Q: The target is the copper chaperone CopZ from Niabella: MKQLGTILLGIMLLMATGVQAQTKTEKISVSGNCGMCKKTIEKAAKTAGAKEAVWDIPTKELLVKYDAKKTSSNKIQNAVADAGYDTRDVKGRDAAYEKLHACCQYERTKTYTAVQQ
The starting minibinder is: SHVLRRLRRRFEELFRDFLENYVPENLRNYDDPDDFFFDVMDIVEERMKEIFKEFEDEIRRQGLLREGKQLFKDLEMDFFQRLEAKIEELENQ

Co-folded model of the target and the binder:
């Protein structure tokens, strides 16, 4: 009996059973300047369905892990923006920004097209 | 500046009262320490705004509005760090 047929059948079975839930990992630029910003940004991302959310103060990057069947990068960014933080694709809500604690009112330098608003 | 030193003293009195009295007395009323943390920061900032308002006319007359606002931001950050440390201390007891 040829070993090649057994190996090919085993490979096909592995490929057929390889369909799994999609956990995505993504880095998203999010403005902010302090540890209080970090707490707020991470809570917003988790509320929007991120299983993990870590915002790094030096790099201004939000690392998220999420199930793509339950949420999305856009939903996560909208939740962070609703809390007043400018993200890669979504401008922070102006009213929420104005209500941020004084130590959290980062300098807003990101620009967005009017169509995205 | 004398006005900014008086403002700082008022903020530090507020912070001491919260860290020594309010926080230890009320932390146990929350299931999630982060919810308590955010509530305390909201209350303290509102009190800081009320205090700043008492000094604002004098600060403006002396041309120190920028320095006063910077002091507010710096001391709020200081309180944030002290609050975080205090909650951690109490949760380890």
């Amino acid at each position: 009996m040829k070993q090649l047929g057994t190996i090919l059948l085993g490979i096909m079975l592995l490929m057929a059973t390889g369909v799994q839930a999609q956990t995505k990992t993504e880095k998203i630029s999010v403005s902010g300047n302090c540890g209080m910003c970090k707490k707020t940004i991470e809570k917003a991302a988790k509320t929007a369905g991120a299983k993990e959310a870590v915002w790094d103060i030096p790099t201004k990057e939000l690392l998220v892990k999420y199930d793509a069947k339950k949420t999305s990068s856009n939903k996560i960014q909208n939740a962070v923006a609703d809390a007043g933080y400018d993200t890669r694709d979504v401008k922070g809500r102006d009213a929420a920004y104005e209500k941020l604690h004084a130590c959290c009112q980062y300098e807003r330098t990101k620009t967005y097209t009017a169509v995205q608003q | 500046s004398h006005v900014l030193r008086r403002l700082r003293r008022r903020f530090e009195e507020l912070f001491r009262d919260f860290l020594e009295n309010y926080v230890p007395e009320n932390l146990r009323n929350y299931d999630d320490p982060d919810d308590f943390f955010f509530d305390v920061m909201d209350i303290v900032e509102e009190r800081m705004k009320e205090i700043f308002k008492e000094f604002e006319d004098e600060i403006r007359r002396q041309g120190l509005l920028r320095e006063g606002k910077q002091l507010f931001k710096d001391l709020e950050m200081d309180f944030f760090q002290r609050l975080e440390a205090k909650i951690e201390e109490l949760e380890n007891q």

A: Every structure and binding outcome here is a computed prediction, not a measurement.

Q: What does D34→V + E76→D + F80→L do in round one?

A: Binder D34 forms a salt bridge with target K39, E76 hydrogen-bonds to target H101, A102 and C103, and F80 rests against target G35, M36 and K39. Predicted binding is much weaker, so the start remains the incumbent. No reliable pose emerges; losing a charge and shortening two contact residues could all contribute.

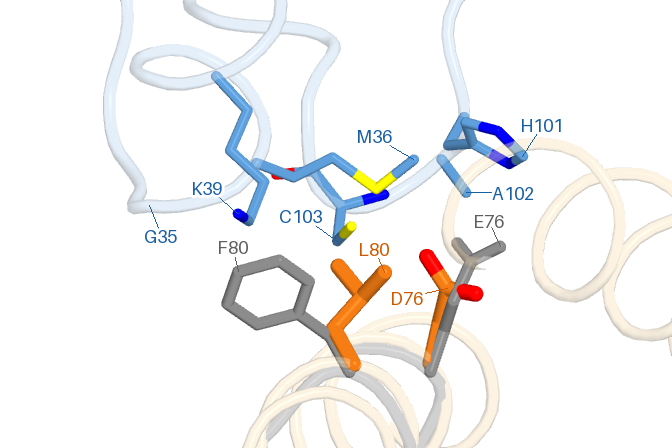
F80→L and E76→D are overlaid on the earlier pose, with old side chains gray, new ones orange, and target G35, M36, K39 and H101 to C103 blue. These views use one predicted model apiece and draw its polar contacts as dashes; some don't hold up in repeat predictions, and the text doesn't count them.

Q: And F72→M alone?

A: F72, in binder helix 3, lies against target A102. The variant is predicted to bind more weakly. Its placement is uncertain, but flexible methionine may replace a rigid ring poorly.

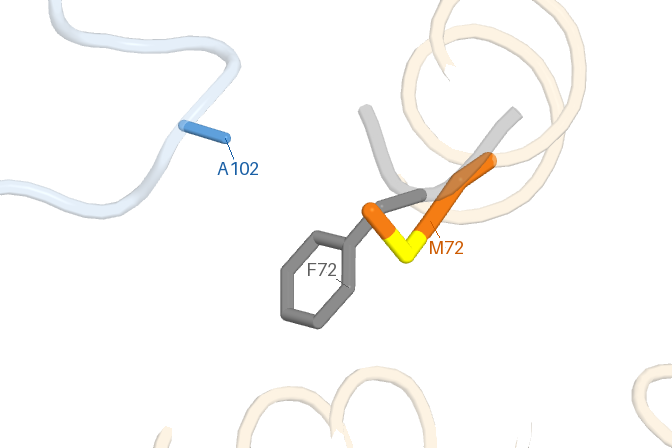
F72→M is shown beside target A102.

Q: What about E45→F + F72→W + M77→F?

A: Binder E45, in helix 2, hydrogen-bonds to target H101 and the A102 backbone. F72 meets target A102, and M77 meets target C34 and C103. Predicted affinity is lower, with no dependable pose. Lost hydrogen bonds or crowding by three bulky rings might explain it.

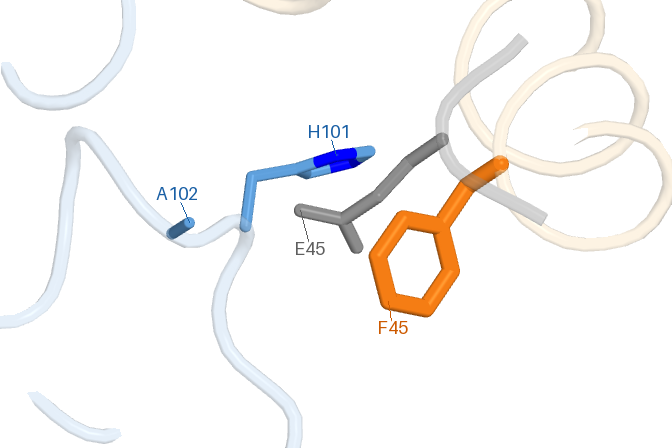
E45→F appears with target H101 and A102.

Q: How does M41→F + E76→W fare?

A: M41, in binder helix 2, touches target M36, while E76 bonds to target H101 through C103. The pair is expected to reduce affinity. The new contacts are unresolved, though tryptophan cannot accept hydrogen bonds as glutamate does.

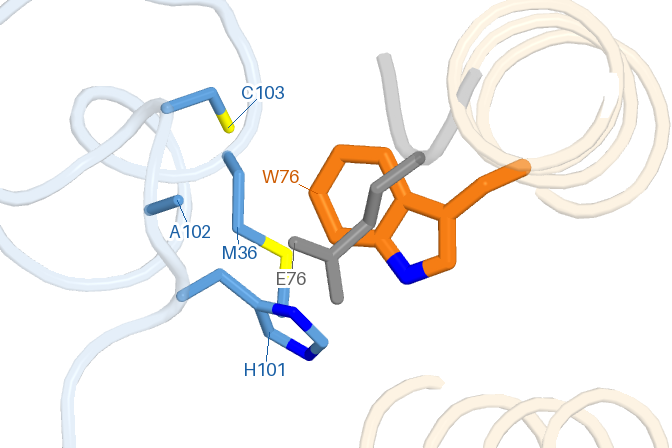
E76→W is drawn with target M36, H101, A102 and C103.

Q: Round five is M77→A + Q81→D. What happens?

A: Both sit in binder helix 3, where M77 contacts target C34 and C103 and Q81 has no steady partner. Predicted binding is stronger, and this becomes the incumbent. A77 only grazes target C103, D81 makes no lasting contact, and binder E84 loses its salt bridge to target K39. These contacts do not explain the gain, and neither mutation can be credited alone.

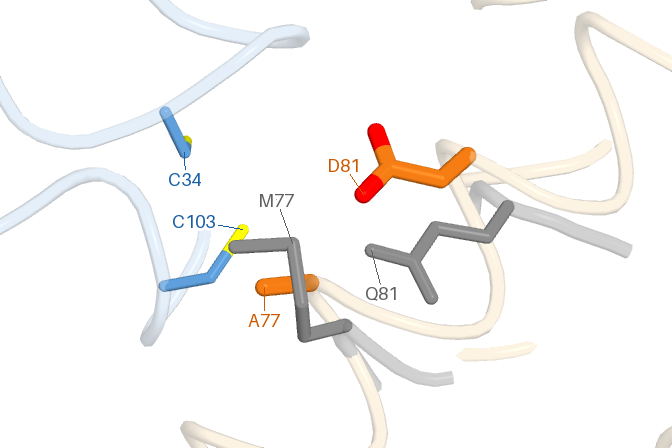
M77→A + Q81→D is shown with target C34 and C103.

Q: From there, what does D42→L + F72→A do?

A: Binder D42, in helix 2, hydrogen-bonds to target H101, and F72 leans on target A102. The variant is predicted to bind far worse. It cannot be placed reliably, but removing a polar partner and a ring plausibly loosens the hold on these adjacent target residues.

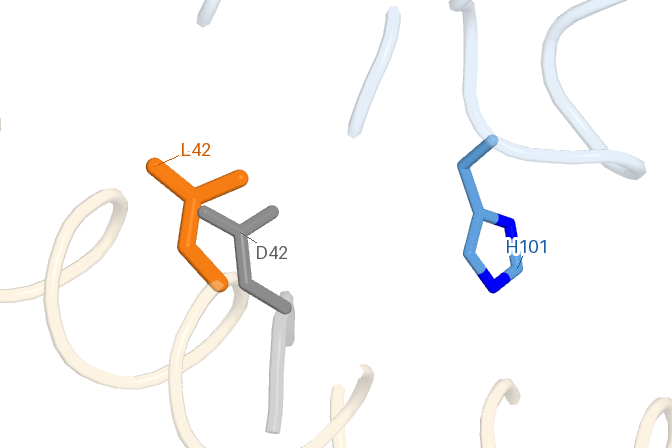
D42→L appears beside target H101.

Q: And E45→F + F72→E?

A: In the incumbent, E45 touches target H101 and bonds to the backbone of A102, which binder F72 also contacts. Predicted affinity is much lower, and the arrangement is unclear. Trading polar and nonpolar character probably suits neither position.

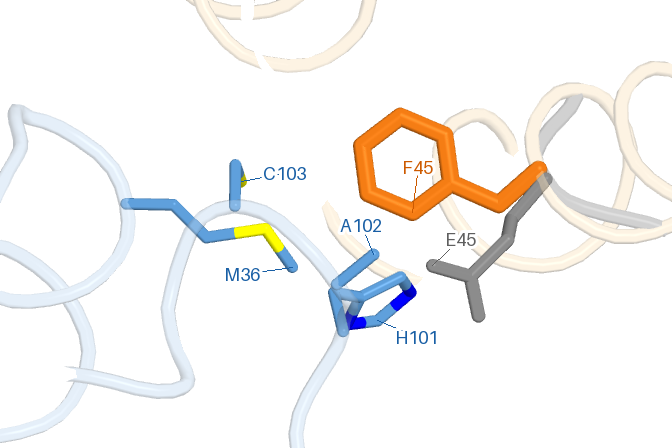
E45→F is overlaid on the earlier pose, with target M36 and H101 to C103.

Q: What comes of D34→W + K73→M + F80→L?

A: Binder D34 pairs with target K39, K73 touches target A102, and F80 covers target G35, M36 and K39. The set is expected to reduce affinity sharply, and yields no trustworthy pose. As in round one, D34 is lost alongside F80→L, suggesting a shared cause without isolating it.

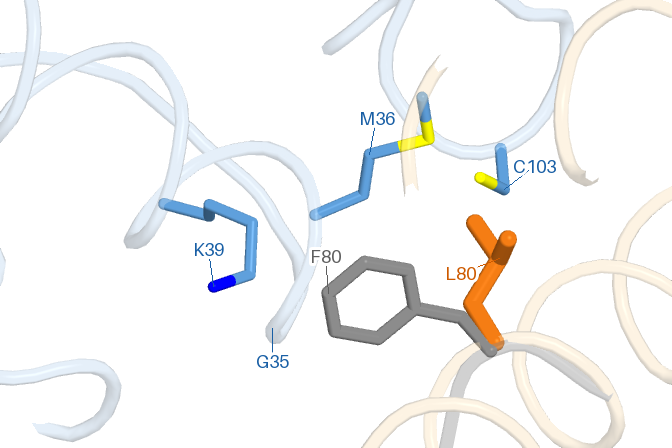
F80→L is laid onto the earlier pose near target G35, M36, K39 and C103.

Q: Round nine is F80→D by itself. How does it compare?

A: It removes the binder's ring from target G35, M36 and K39. The variant is predicted to bind more tightly and becomes the incumbent. D80 touches target C34 and hydrogen-bonds to the G35 and M36 backbone. Binder F37 gains contact with target M36 and E84 regains its salt bridge, while binder M41 leaves target H101. Aspartate accepts hydrogen bonds from backbone NH groups well, which may outweigh the lost ring.

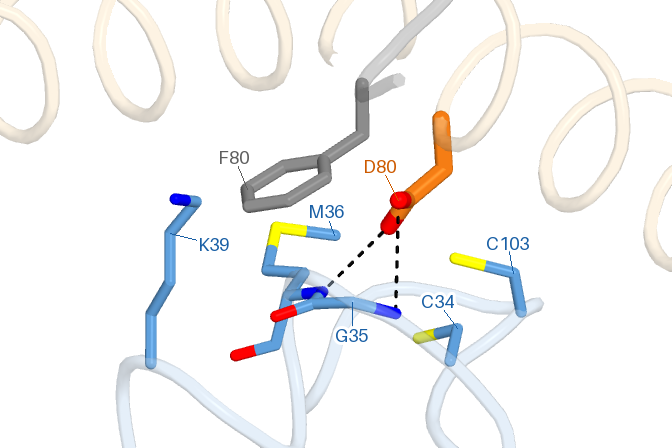
F80→D is shown among target C34, G35, M36, K39 and C103.

Q: What about M41→R + K73→H?

A: Binder M41 sits against target M36, and K73 against target A102. Predicted binding is far weaker. No convincing pose is available, but placing arginine's charge against a nonpolar methionine may be costly.

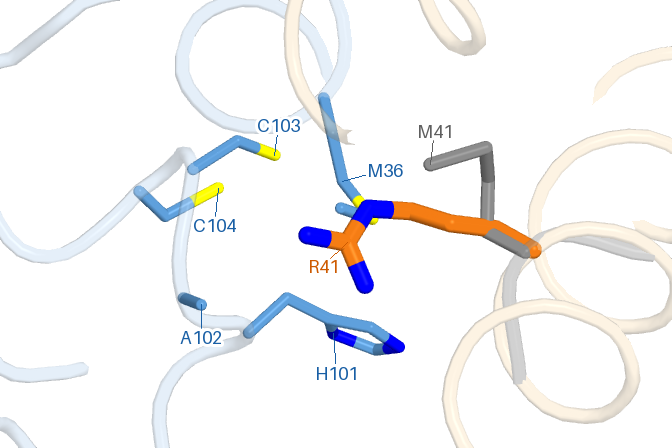
M41→R is overlaid on the earlier pose, with target M36 and H101 to C104.

Q: How does F37→L + E76→Q + D80→F do?

A: F37, in binder helix 2, touches target M36 and K39. E76 contacts target H101 and bonds to the A102 and C103 backbone, while D80 bonds to target G35 and M36. Predicted affinity is higher, so all three mutations carry forward.

L37 keeps only target K39, Q76 keeps both backbone bonds but leaves target H101, and F80 again covers target G35, M36 and K39. Binder M41 and K73 gain contacts with target H101 and C103, respectively. Position 76 apparently needs no charge. Since aspartate was preferred at 80 before, the gain may come from the other two mutations or from the combination.

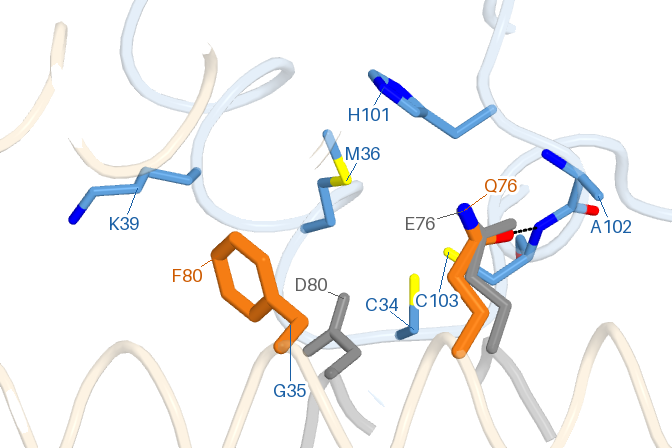
E76→Q and D80→F appear with target C34 to M36, K39 and H101 to C103.

Q: What does E45→V do to that incumbent?

A: Binder E45 lies along target H101 and bonds to the A102 backbone. The variant is predicted to bind worse. Valine still touches H101 but cannot make the hydrogen bond, a likely cause. Binder D34, M41 and K73 also lose close contact with target K39, H101 and C103, respectively.

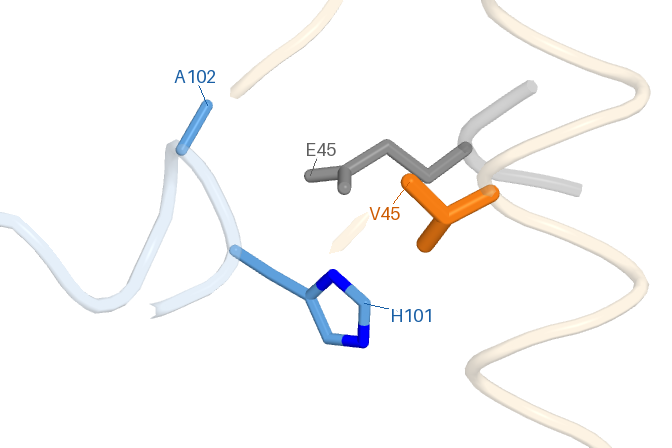
E45→V is drawn beside target H101 and A102.

Q: And K73→Y?

A: K73, in binder helix 3, reaches both target A102 and C103. Predicted binding is much weaker. Tyrosine retains only A102, so its stiff ring may fit less well than lysine's flexible chain, though that hardly explains so large a drop.

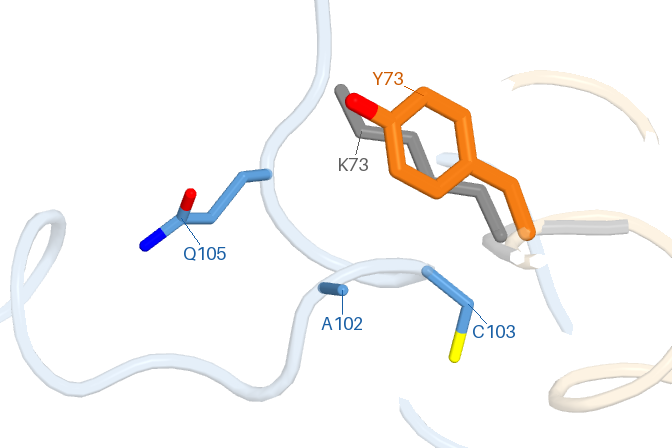
K73→Y is shown with target A102, C103 and Q105.

Q: What about K53→S?

A: K53, in binder helix 2, has no persistent target contact. Predicted affinity is essentially unchanged, and the incumbent stays. Serine makes no steady contact either, which is probably why it matters little.

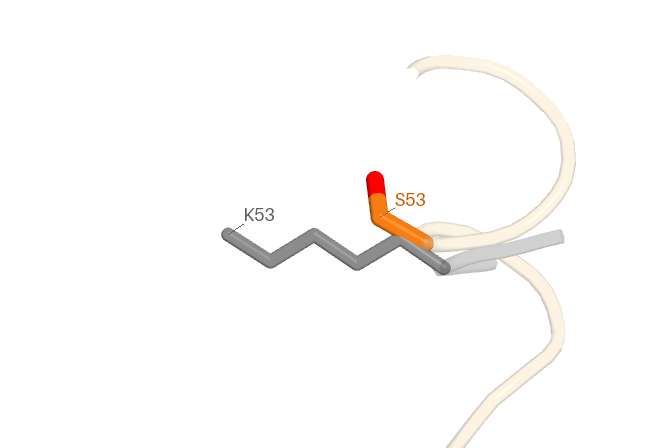
K53→S is shown with no target residue near enough to draw.

Q: How does L37→F + E50→K + F80→D turn out?

A: Binder L37 touches target K39, F80 spans target G35, M36 and K39, and E50 has no regular partner. The variant is predicted to bind much more weakly. F37 adds target M36, K50 stays unengaged, and D80 touches target G35 and M36 but bonds only to the M36 backbone. Binder D34, M41 and K73 lose the same contacts as with E45→V. Because F80→D helped in round nine, with F37 present, the trouble may lie with K50 or with how these residues combine with Q76.

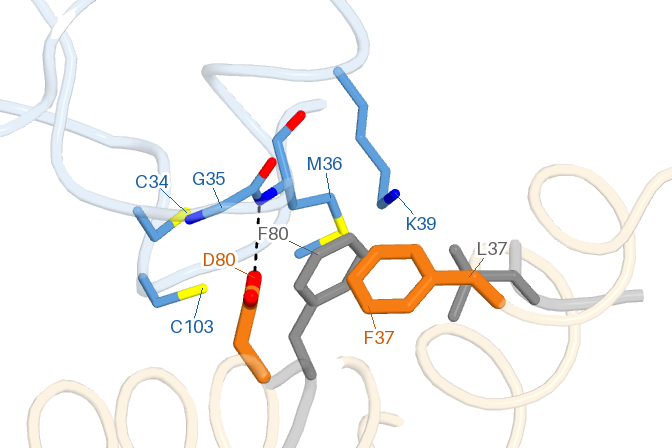
F80→D and L37→F appear with target C34, G35, M36, K39 and C103.

Q: And A77→M + D81→N?

A: In the incumbent, A77 just brushes target C34 and C103, and D81 skims target G35. The pair is expected to reduce affinity. M77 presses against both cysteines, while N81 has no stable contact. Together with round five, this suggests a preference for a small residue at 77, a negative charge at 81, or both.

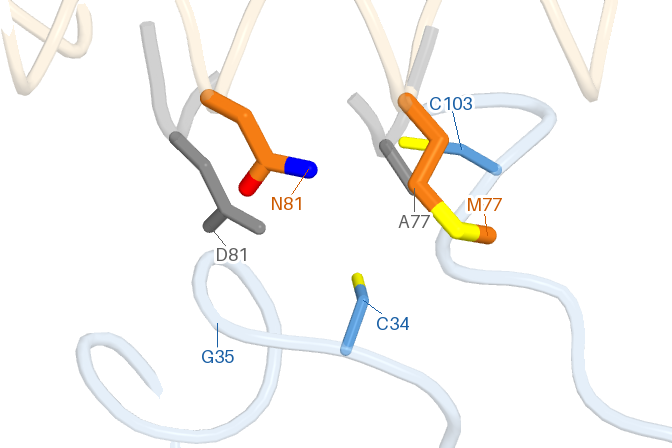
A77→M + D81→N is shown with target C34, G35 and C103.

Q: Which design is best overall?

A: The round eleven incumbent, which differs from the start by F37→L + E76→Q + M77→A + Q81→D. It is predicted to bind far better than the start, with a confidently modelled interface.

Its sequence is: SHVLRRLRRRFEELFRDFLENYVPENLRNYDDPDDFLFDVMDIVEERMKEIFKEFEDEIRRQGLLREGKQLFKDLQADFFDRLEAKIEELENQ

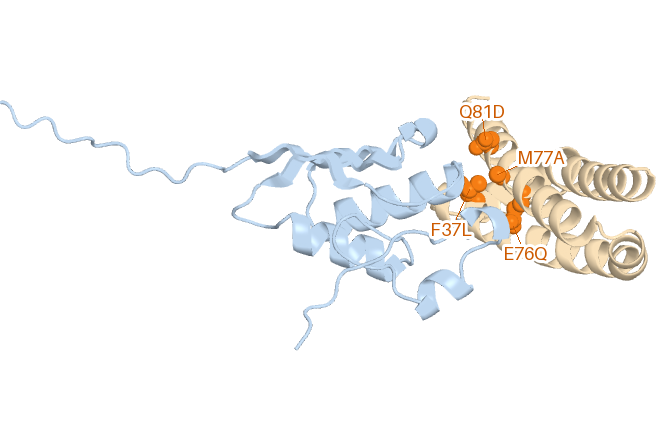
The whole complex shows the target in pale blue, the binder in pale orange, and side chains that differ from the start as orange spheres.

Q: What does this target want from a binder?

A: The predictions favor engaging two target patches with binder helices 2 and 3. At target H101 to C103, they favor hydrogen-bonding side chains at binder 42, 45 and 76, supported by F72 and K73. At target G35, M36 and K39, they favor nonpolar contact from binder L37, F38, M41 and F80, with acidic D34 and E84 pairing with the lysine. Aspartate at 80 is an alternative in some backgrounds, and A77 with D81 is favored as a pair.

The clearest things to avoid, each predicted from a single mutation, are valine at binder 45, methionine at 72 and tyrosine at 73. The predictions also disfavor leucine at 80, aspartate or tryptophan at 76, and replacing D34, M41 or D42, though that evidence comes only from combined mutations.